The starting design was a 66-residue, three-helix minibinder against an N-acetylmuramoyl-L-alanine amidase from Lactobacillaceae. All structures and outcomes here were predicted by computation, and none was measured.

Target sequence: MANPTFSKLITSLNPKKMNASSRNGIKIDRIVIHHNAMTDADKAMNIWIAGGPANTSAHYEVTPTEIIGCVGEQYAAWHAGGIGQADPPKMANPNQRSIGIENVNSTGAPEWLVDPRTVQNCARLVADICTRYQIPLDRQHILAHREVTNTACPGGLDVDEVVRLARIGFKNKKADNHE

Starting binder: QTREEEFEEDLEEFRSSVIQYGKKIGIDFSGLSEEELYSAIEKLYDKFPNNPDVVKLFSFALRLFQ

Modelled complex:
């Protein structure tokens, strides 16, 4: 693999090789927001190791204190449906066109809550990705997993709140650049 | 067919699959909520990560909940 591309916001890289494939020349124009459905981020990332049981992976794992690079942005992670899914996705080329962000839960079922610090880190990452790929920062482009496939993901994580917080961070970044 | 109806059908298929596997191994999984079924399969995967039936059920669970 060539050097993987990640946001400069990452706090670390997961060194394990994860499930990934070519984007087939498809432009990155979406972000899909997930929760782990687990309260243990390392356990969640271990599922994504290449050859793992579920044929899944993501680009980022986000915790209250970390933004962890997993699959490089130049590659498709296996997070939003398509090949290997029972139900077809509700948008074309879901893995090839998107960046998948996974957020560790602070509680289990049935609430599947996500710590506010994790939500803030997710929002910072979303704003950075939208800037770098020129993705409109709105709910047509920043999607909950359940909007793409038939899933309960991302549980108790409020994607409208992620976008709201990301817009605040985006405005602050633009103001800094004018100064 | 609506997306909610499709999801509910998938949940019923998952429930039936877990209950059927439970009968095979002598465990009654009937009467559990969808979230309790997920937790049960996650625990089975923790103990038997190389069992093909368990792996298939856990993969199904992840598709529905992750």
């Amino acid at each position: 693999m060539a050097n993987p591309t990640f946001s400069k916001l990452i706090t670390s890289l997961n060194p394990k090789k994860m499930n990934a494939s070519s984007r087939n020349g498809i432009k990155i124009d979406r972000i899909v927001i997930h929760h782990n459905a687990m309260t243990d981020a390392d356990k969640a990332m271990n599922i994504w190791i290449a050859g793992g049981p579920a044929n899944t992976s993501a680009h980022y794992e986000v915790t209250p204190t970390e933004i962890i690079g997993c699959v490089g942005e130049q590659y498709a992670a296996w997070h939003a449906g398509g090949i290997g899914q029972a139900d077809p996705p509700k948008m074309a080329n879901p893995n090839q066109r998107s960046i998948g962000i996974e957020n560790v839960n602070s509680t289990g079922a049935p609430e599947w809550l996500v710590d506010p610090r994790t939500v803030q880190n997710c929002a910072r990452l979303v704003a950075d990705i939208c800037t770098r790929y020129q993705i409109p920062l709105d709910r047509q482009h920043i999607l909950a997993h359940r909007e793409v496939t038939n899933t309960a993901c991302p549980g108790g994580l409020d994607v409208d709140e992620v976008v709201r917080l990301a817009r605040i961070g985006f405005k602050n970044k633009k103001a800094d650049n004018h100064e | 067919q609506t997306r909610e109806e499709e999801f509910e059908e998938d949940l019923e298929e998952f429930r039936s699959s877990v209950i059927q596997y439970g009968k095979k191994i002598g465990i009654d999984f009937s009467g559990l909520s969808e979230e309790e079924l997920y937790s049960a399969i996650e625990k089975l995967y923790d103990k038997f990560p190389n069992n093909p039936d368990v792996v298939k059920l856990f993969s199904f669970a992840l598709r529905l909940f992750q």

The binder's C-terminal Leu64, Phe65 and Gln66 made backbone hydrogen bonds in a pocket lined by target His35, His145, Thr151 and Ala152. Earlier in helix 3, Phe58 and Leu62 rested on target Ile47. Helix 1 set Arg3, Glu6 and Phe7 against the target's Asn150 loop, while helix 2 laid Tyr38 on target Trp112 and paired Glu42 and Asp46 with target Lys43. Each mutant was built on and compared with the best design so far, called the parent. All substitutions were in the binder.

## Mutant 1: F65L, Q66H

Relative to the parent, F65L with Q66H was predicted to strongly disfavor complex formation. Binder Phe65 had rested on target Ala152 and bonded through its backbone to target His35, while Gln66 had hydrogen-bonded to target Asn36 and His145. The mutant could not be placed reliably, so its contacts offered no explanation.

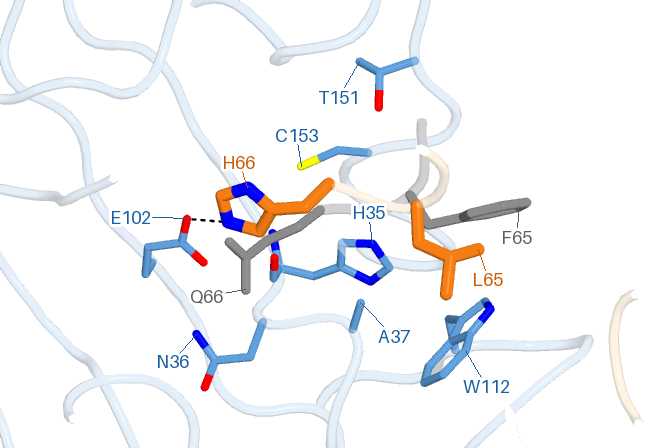
Q66H and F65L near target His35, Asn36 and Trp112, with old side chains in gray, new ones in orange and target residues in blue. Each close-up shows one of several predicted models, with close polar atoms joined by dashes; only those that persist from model to model count as bonds in the text.

## Mutant 2: R3W, Y45G

R3W with Y45G was expected to weaken binding greatly. Binder Arg3 had hydrogen-bonded to target Thr149 and Asn150, and Tyr45 had covered target Pro53. No dependable pose emerged. Tryptophan is bulky and glycine tends to loosen a helix, so either could have been responsible.

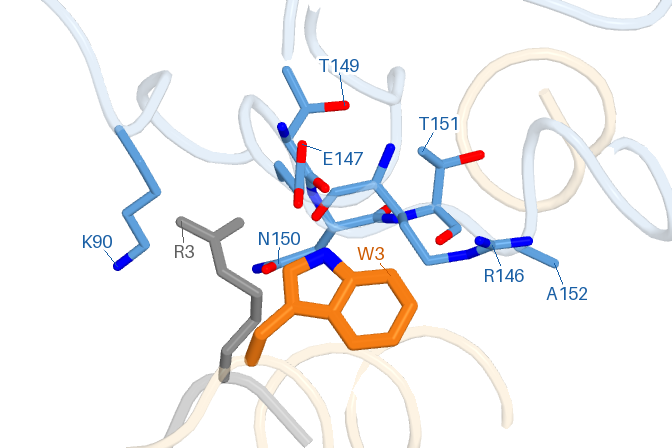
R3W laid onto the parent's pose, near target Lys90, Thr149 and Asn150.

## Mutant 3: L64N, Q66Y

With L64N and Q66Y adopted, the target would be held far more weakly, according to the prediction. The backbone of binder Leu64 had bonded to target Thr151 and Ala152, and Gln66 had lain against target Asn36. The mutant's placement was uncertain. Asparagine may have frayed the helix end, or tyrosine may have crowded the pocket.

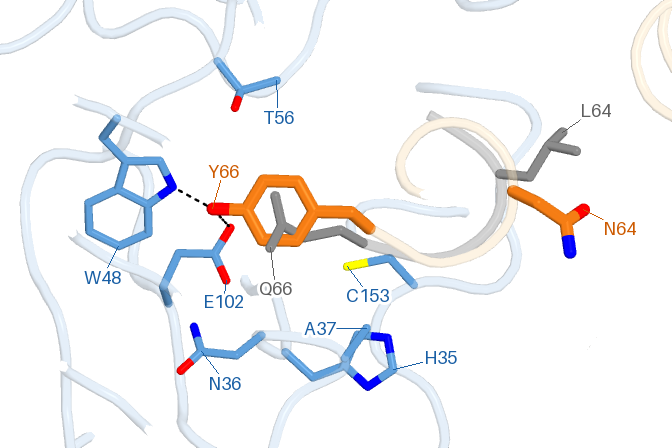
Q66Y and L64N with target His35, Asn36, Trp48 and Glu102.

## Mutant 4: E35V, S59I, F65Q

E35V, S59I and F65Q versus the parent gave a large predicted binding advantage to the parent. Binder Glu35 had touched target Ala109 and Pro110, Ser59 had bonded to the backbone of target Pro53, and Phe65 had covered target Ala152. Trading that ring for a polar amide was a plausible cost, but there was no trustworthy pose to check.

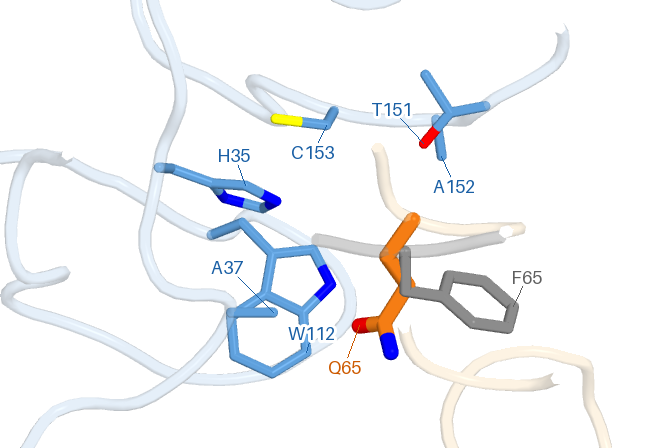
F65Q superimposed on the parent's pose, near target His35, Trp112 and Ala152.

## Mutant 5: Y38I, Q66T

Carrying Y38I and Q66T, the design was modelled as a weaker binder than the parent. Binder Ile38 still met target Trp112 but lost tyrosine's packing and hydrogen bond with target Ala37. Thr66 kept its backbone bond to target His145 but let go of target Asn36. Both side chains were probably too short for the old contacts, and helix 1 also lost its hydrogen bonds to target Asn150.

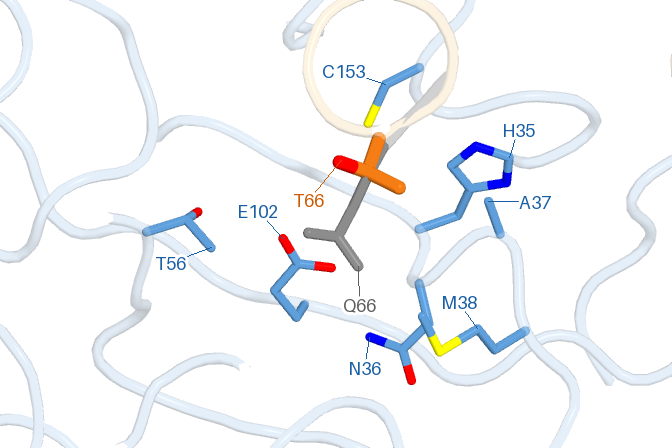
Q66T among target His35, Asn36, Ala37 and Glu102.

## Mutant 6: F7L, Q66A

Compared with the parent, F7L with Q66A was predicted to favor complex formation, and both were carried forward. Binder Leu7 stayed on target Asn150 and Thr151, but neither it nor binder Phe65 now reached target Ala152. Ala66 only grazed the pocket where glutamine had hydrogen-bonded. These losses did not explain the gain, though a methyl group may have been easier to bury there than a long polar side chain.

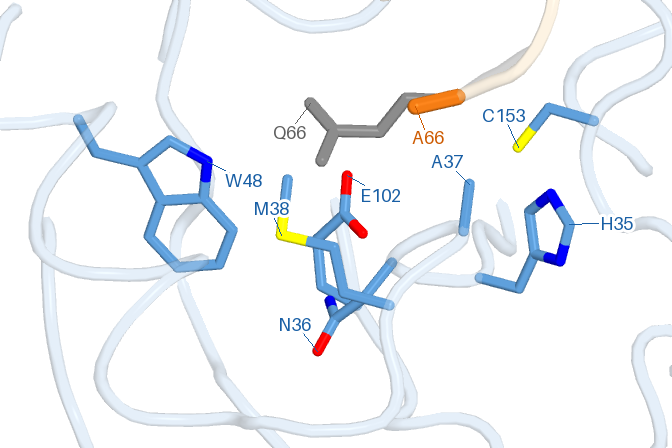
Q66A surrounded by target His35, Asn36, Glu102 and Cys153.

## Mutant 7: E6H, E42Y

E6H with E42Y was expected to weaken binding. Binder His6 merely brushed target Asn150, where glutamate had made a hydrogen bond. Tyr42 settled on target Met38 and Ile47 at the price of the salt bridge to target Lys43. The added hydrophobic contact apparently did not repay the lost polar pairings.

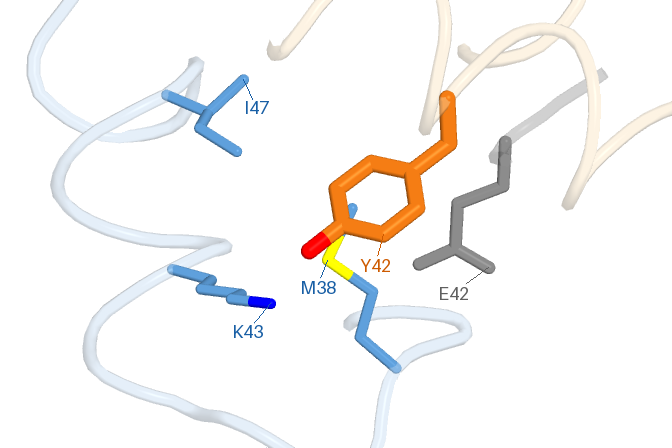
E42Y beside target Met38, Lys43 and Ile47.

## Mutant 8: E6Q, A66Y

Adopting E6Q and A66Y was predicted to leave the target much more loosely held. Binder Glu6 had bonded to target Asn150, and Ala66 had sat lightly in the pocket. The mutant found no convincing pose. With so many target residues close around the alanine, a tyrosine ring seemed the likelier problem.

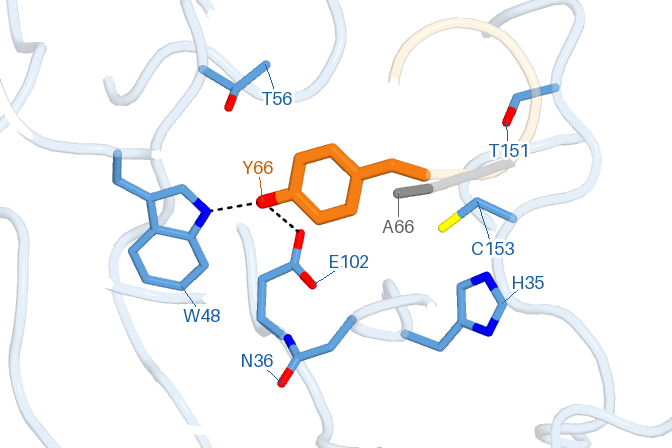
A66Y with target His35, Asn36, Trp48 and Glu102.

## Mutant 9: L64Y, A66S

L64Y and A66S against the parent left the computed binding advantage with the parent. Binder Tyr64 kept leucine's backbone bonds and reached target Ile83, while Ser66 hydrogen-bonded to target His34, His35, Asn36 and His145. Elsewhere, binder Glu6 lost target Asn150 and binder Tyr45 left target Pro53. The contacts gave no clear explanation, although buried polar groups must shed water, which can cancel the value of new bonds.

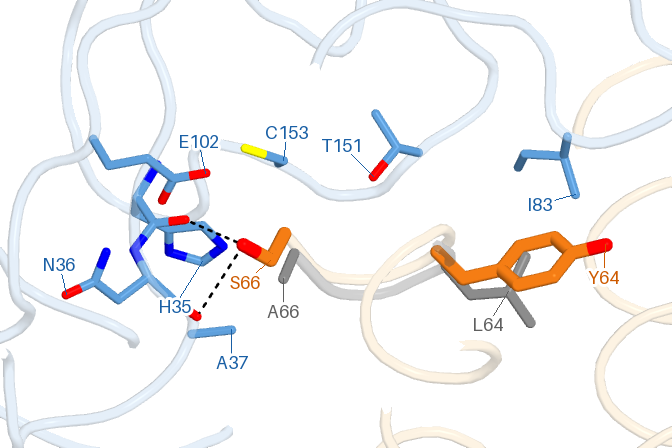
A66S and L64Y near target His35, Asn36, Ile83 and Thr151.

## Mutant 10: E36N, A61G

With E36N and A61G, the design was a stronger predicted binder and became the parent. Neither position touched the target steadily before or after, and a few contacts elsewhere disappeared, including binder Leu7 on target Asn150. The contacts did not account for the gain. An indirect effect on how the helices sat was possible.

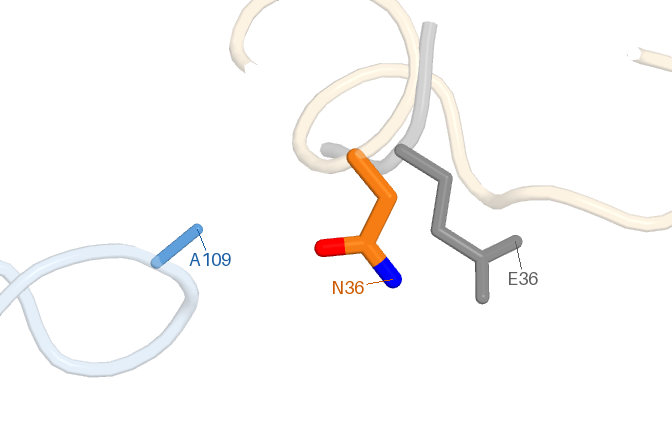
The binder's E36N substitution with target Ala109.

## Mutant 11: N36E, R63A, A66Q

Relative to the parent, N36E, R63A and A66Q were computed to disfavor complex formation. Binder Arg63 had formed a salt bridge with target Asp87, which alanine could not keep, although the backbone bond to target Thr151 survived. Gln66 added contacts with target Asn36, Trp48 and Glu102, and binder position 36 still had no steady partner. The cost could have come from the lost charge pair or from either reversion.

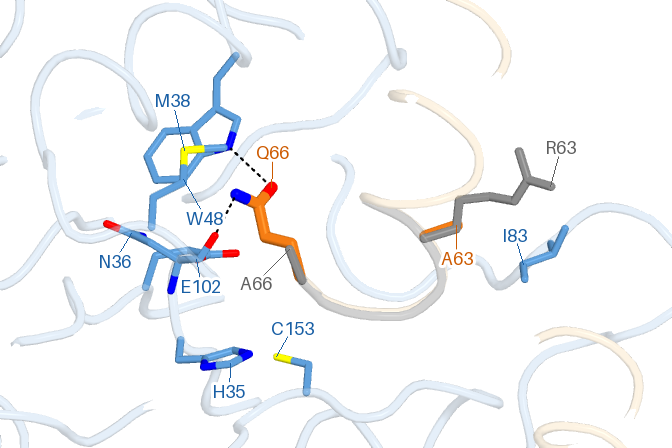
A66Q and R63A with target Asn36, Trp48, Ile83 and Glu102.

## Mutant 12: D46K, L64H

D46K with L64H was expected to weaken binding severely. Binder Asp46 had paired with target Lys43, and Leu64 had anchored its backbone on target Thr151 and Ala152. No reliable arrangement was found. Lysine facing lysine would plausibly repel, though the histidine may also have contributed.

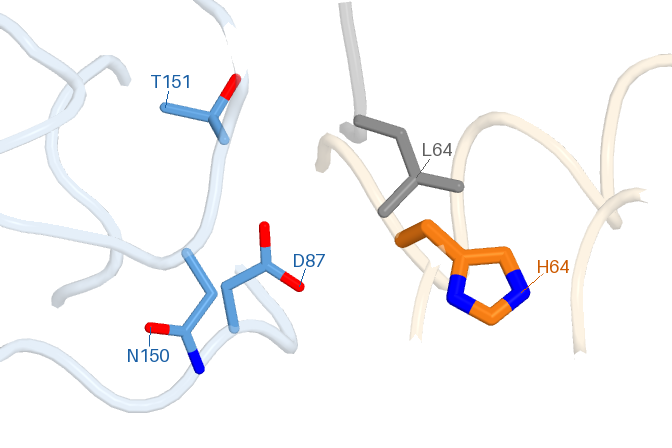
L64H laid onto the parent's pose, beside target Asp87, Asn150 and Thr151.

## Mutant 13: R3F, L7F, S59I

With R3F, L7F and S59I adopted, the target was predicted to be held more tightly, and all three were kept. Binder Phe3 lay against target Lys90, as arginine had, and also against target Asn150. Phe7 spread from target Thr151 onto Asn150 and Ala152, and Ile59 covered target Pro53 as well as Ala54. Binder Phe65 also regained target Ala152. Broader nonpolar packing and one less positive charge beside target Lys90 probably helped, but no substitution could be credited alone.

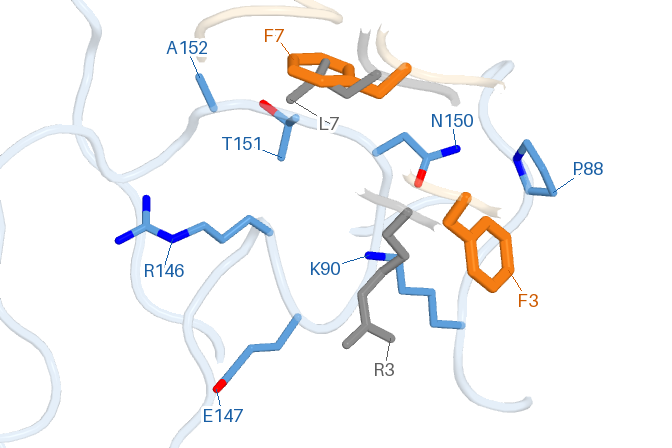
R3F and L7F near target Lys90, Asn150, Thr151 and Ala152.

## Mutant 14: E6Q, F7L

E6Q and F7L versus the parent went to the parent in predicted binding. Binder Gln6 leaned on target Asp87 and Asn150 without glutamate's hydrogen bond. Leu7 gained a backbone bond to target Asn150, but binder positions 7 and 65 both lost target Ala152, suggesting that the smaller side chain left this loop less well covered.

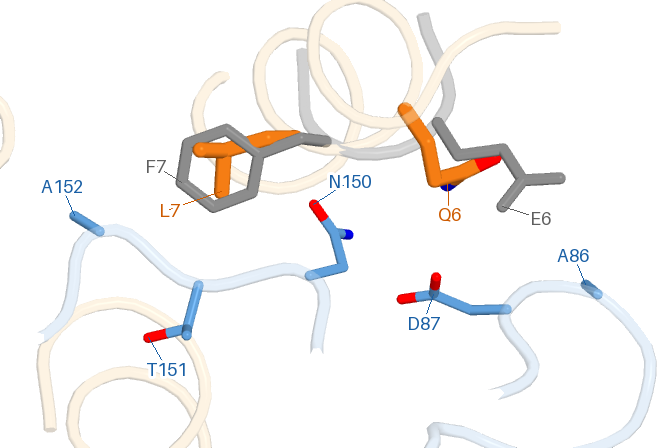
F7L and E6Q with target Asp87, Asn150 and Ala152.

## Mutant 15: F7L, Q20E, E42D

Carrying F7L, Q20E and E42D, the design was predicted to bind more weakly than the parent. Binder Leu7 retained only target Thr151. Asp42 preserved the salt bridge to target Lys43, and binder position 20 had no lasting contact in either form. The missing ring was therefore the most visible suspect.

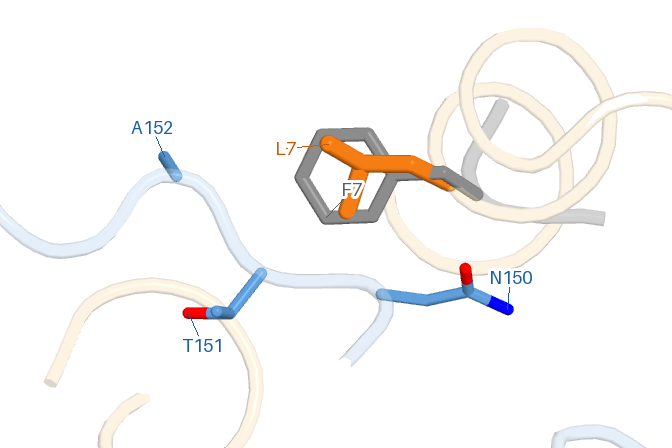
F7L beside target Asn150, Thr151 and Ala152.

## Mutant 16: F7L, D10R

F7L with D10R was expected to weaken binding. Binder Arg10 turned a like-charge encounter with target Asp87 into a salt bridge, which would ordinarily help. However, binder positions 7 and 65 again came off target Ala152, and that loss may have outweighed the new pairing.

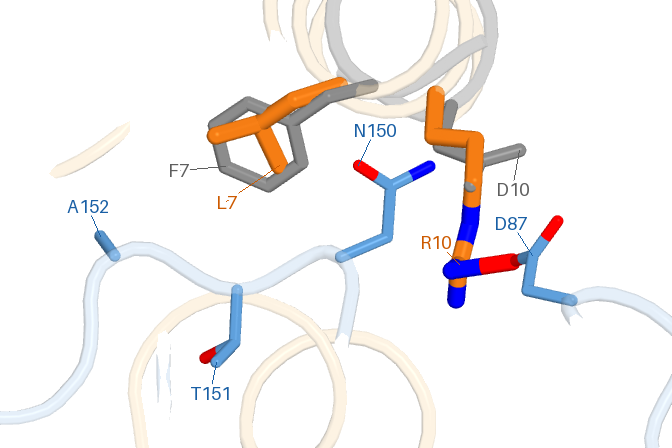
F7L and D10R with target Asp87, Asn150, Thr151 and Ala152.

## Mutant 17: F58W, L64R

Adopting F58W and L64R was computed to loosen the hold on the target greatly. Binder Trp58 scarcely reached target Ile47, on which phenylalanine had rested. Arg64 gained a salt bridge to target Asp87 but lost the backbone bond to target Thr151. The whole binder shifted, taking Phe3 off target Lys90 and Phe7 off target Asn150 and Thr151. One or both larger side chains seemed incompatible with the original seating.

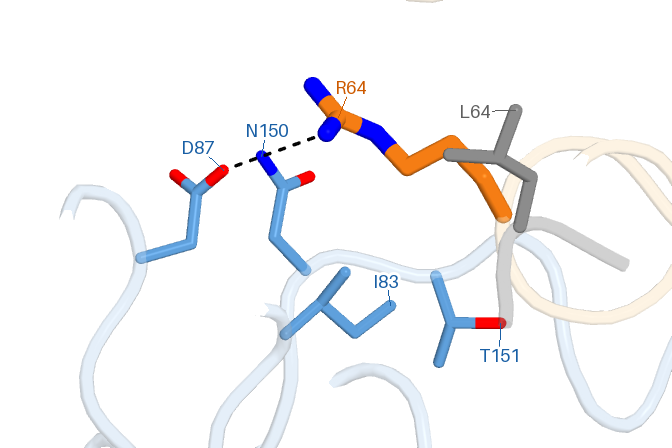
L64R among target Ile83, Asp87, Asn150 and Thr151.

## Mutant 18: I19E, Y38K

Relative to the parent, I19E with Y38K was predicted to strongly disfavor complex formation. Binder Lys38 reproduced tyrosine's contacts with target Ala37 and Trp112, and binder position 19 had no steady target contact either way. Yet binder Glu42 lost its salt bridge to target Lys43, and binder Phe7 and Phe65 lost some packing. The new positive charge may have disturbed that bridge, or Glu19 may have destabilized the binder's fold.

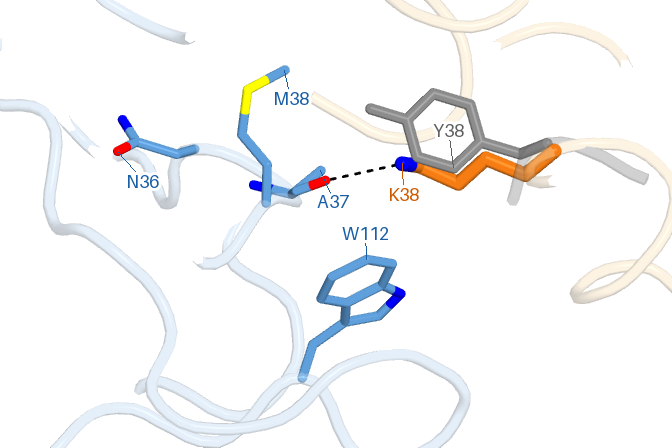
Y38K beside target Asn36, Ala37, Met38 and Trp112.

## The resulting design

The best design overall was mutant 13, predicted to bind far better than the start. It carried R3F, E36N, S59I, A61G and Q66A, with binder Phe7 restored.

Final binder: QTFEEEFEEDLEEFRSSVIQYGKKIGIDFSGLSEENLYSAIEKLYDKFPNNPDVVKLFIFGLRLFA

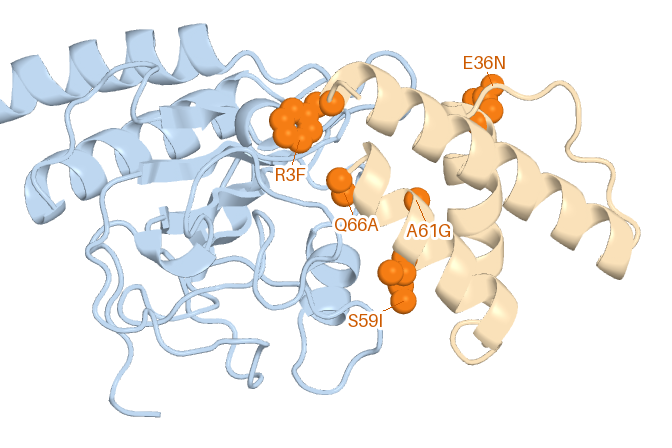
The final complex, with the target in pale blue, the binder in pale orange and side chains that differ from the start as orange spheres.

## What the predictions favored

Because substitutions always came in groups, preferences at single positions remained inferences. The predictions favored a C-terminus that hydrogen-bonded through its backbone to target His35, His145, Thr151 and Ala152, with hydrophobic Leu64 and Phe65 followed by a small Ala66. They also favored aromatic rings at binder positions 3 and 7 over the target's Asn150 loop, and Tyr38 against target Ala37 and Trp112. Nonpolar binder residues Val55, Phe58, Ile59 and Leu62 suited the patch formed by target Ile47, Pro53 and Ala54.

Around that packing, the preferred design kept acids at binder positions 42 and 46 for target Lys43, Arg63 for target Asp87, and Glu6 for target Asn150. The predictions argued against rings at binder position 66, replacing binder Leu64 or Phe65, and adding positive charge near target Lys43. They also gave little reason to accept a new hydrogen bond or salt bridge at the expense of existing packing.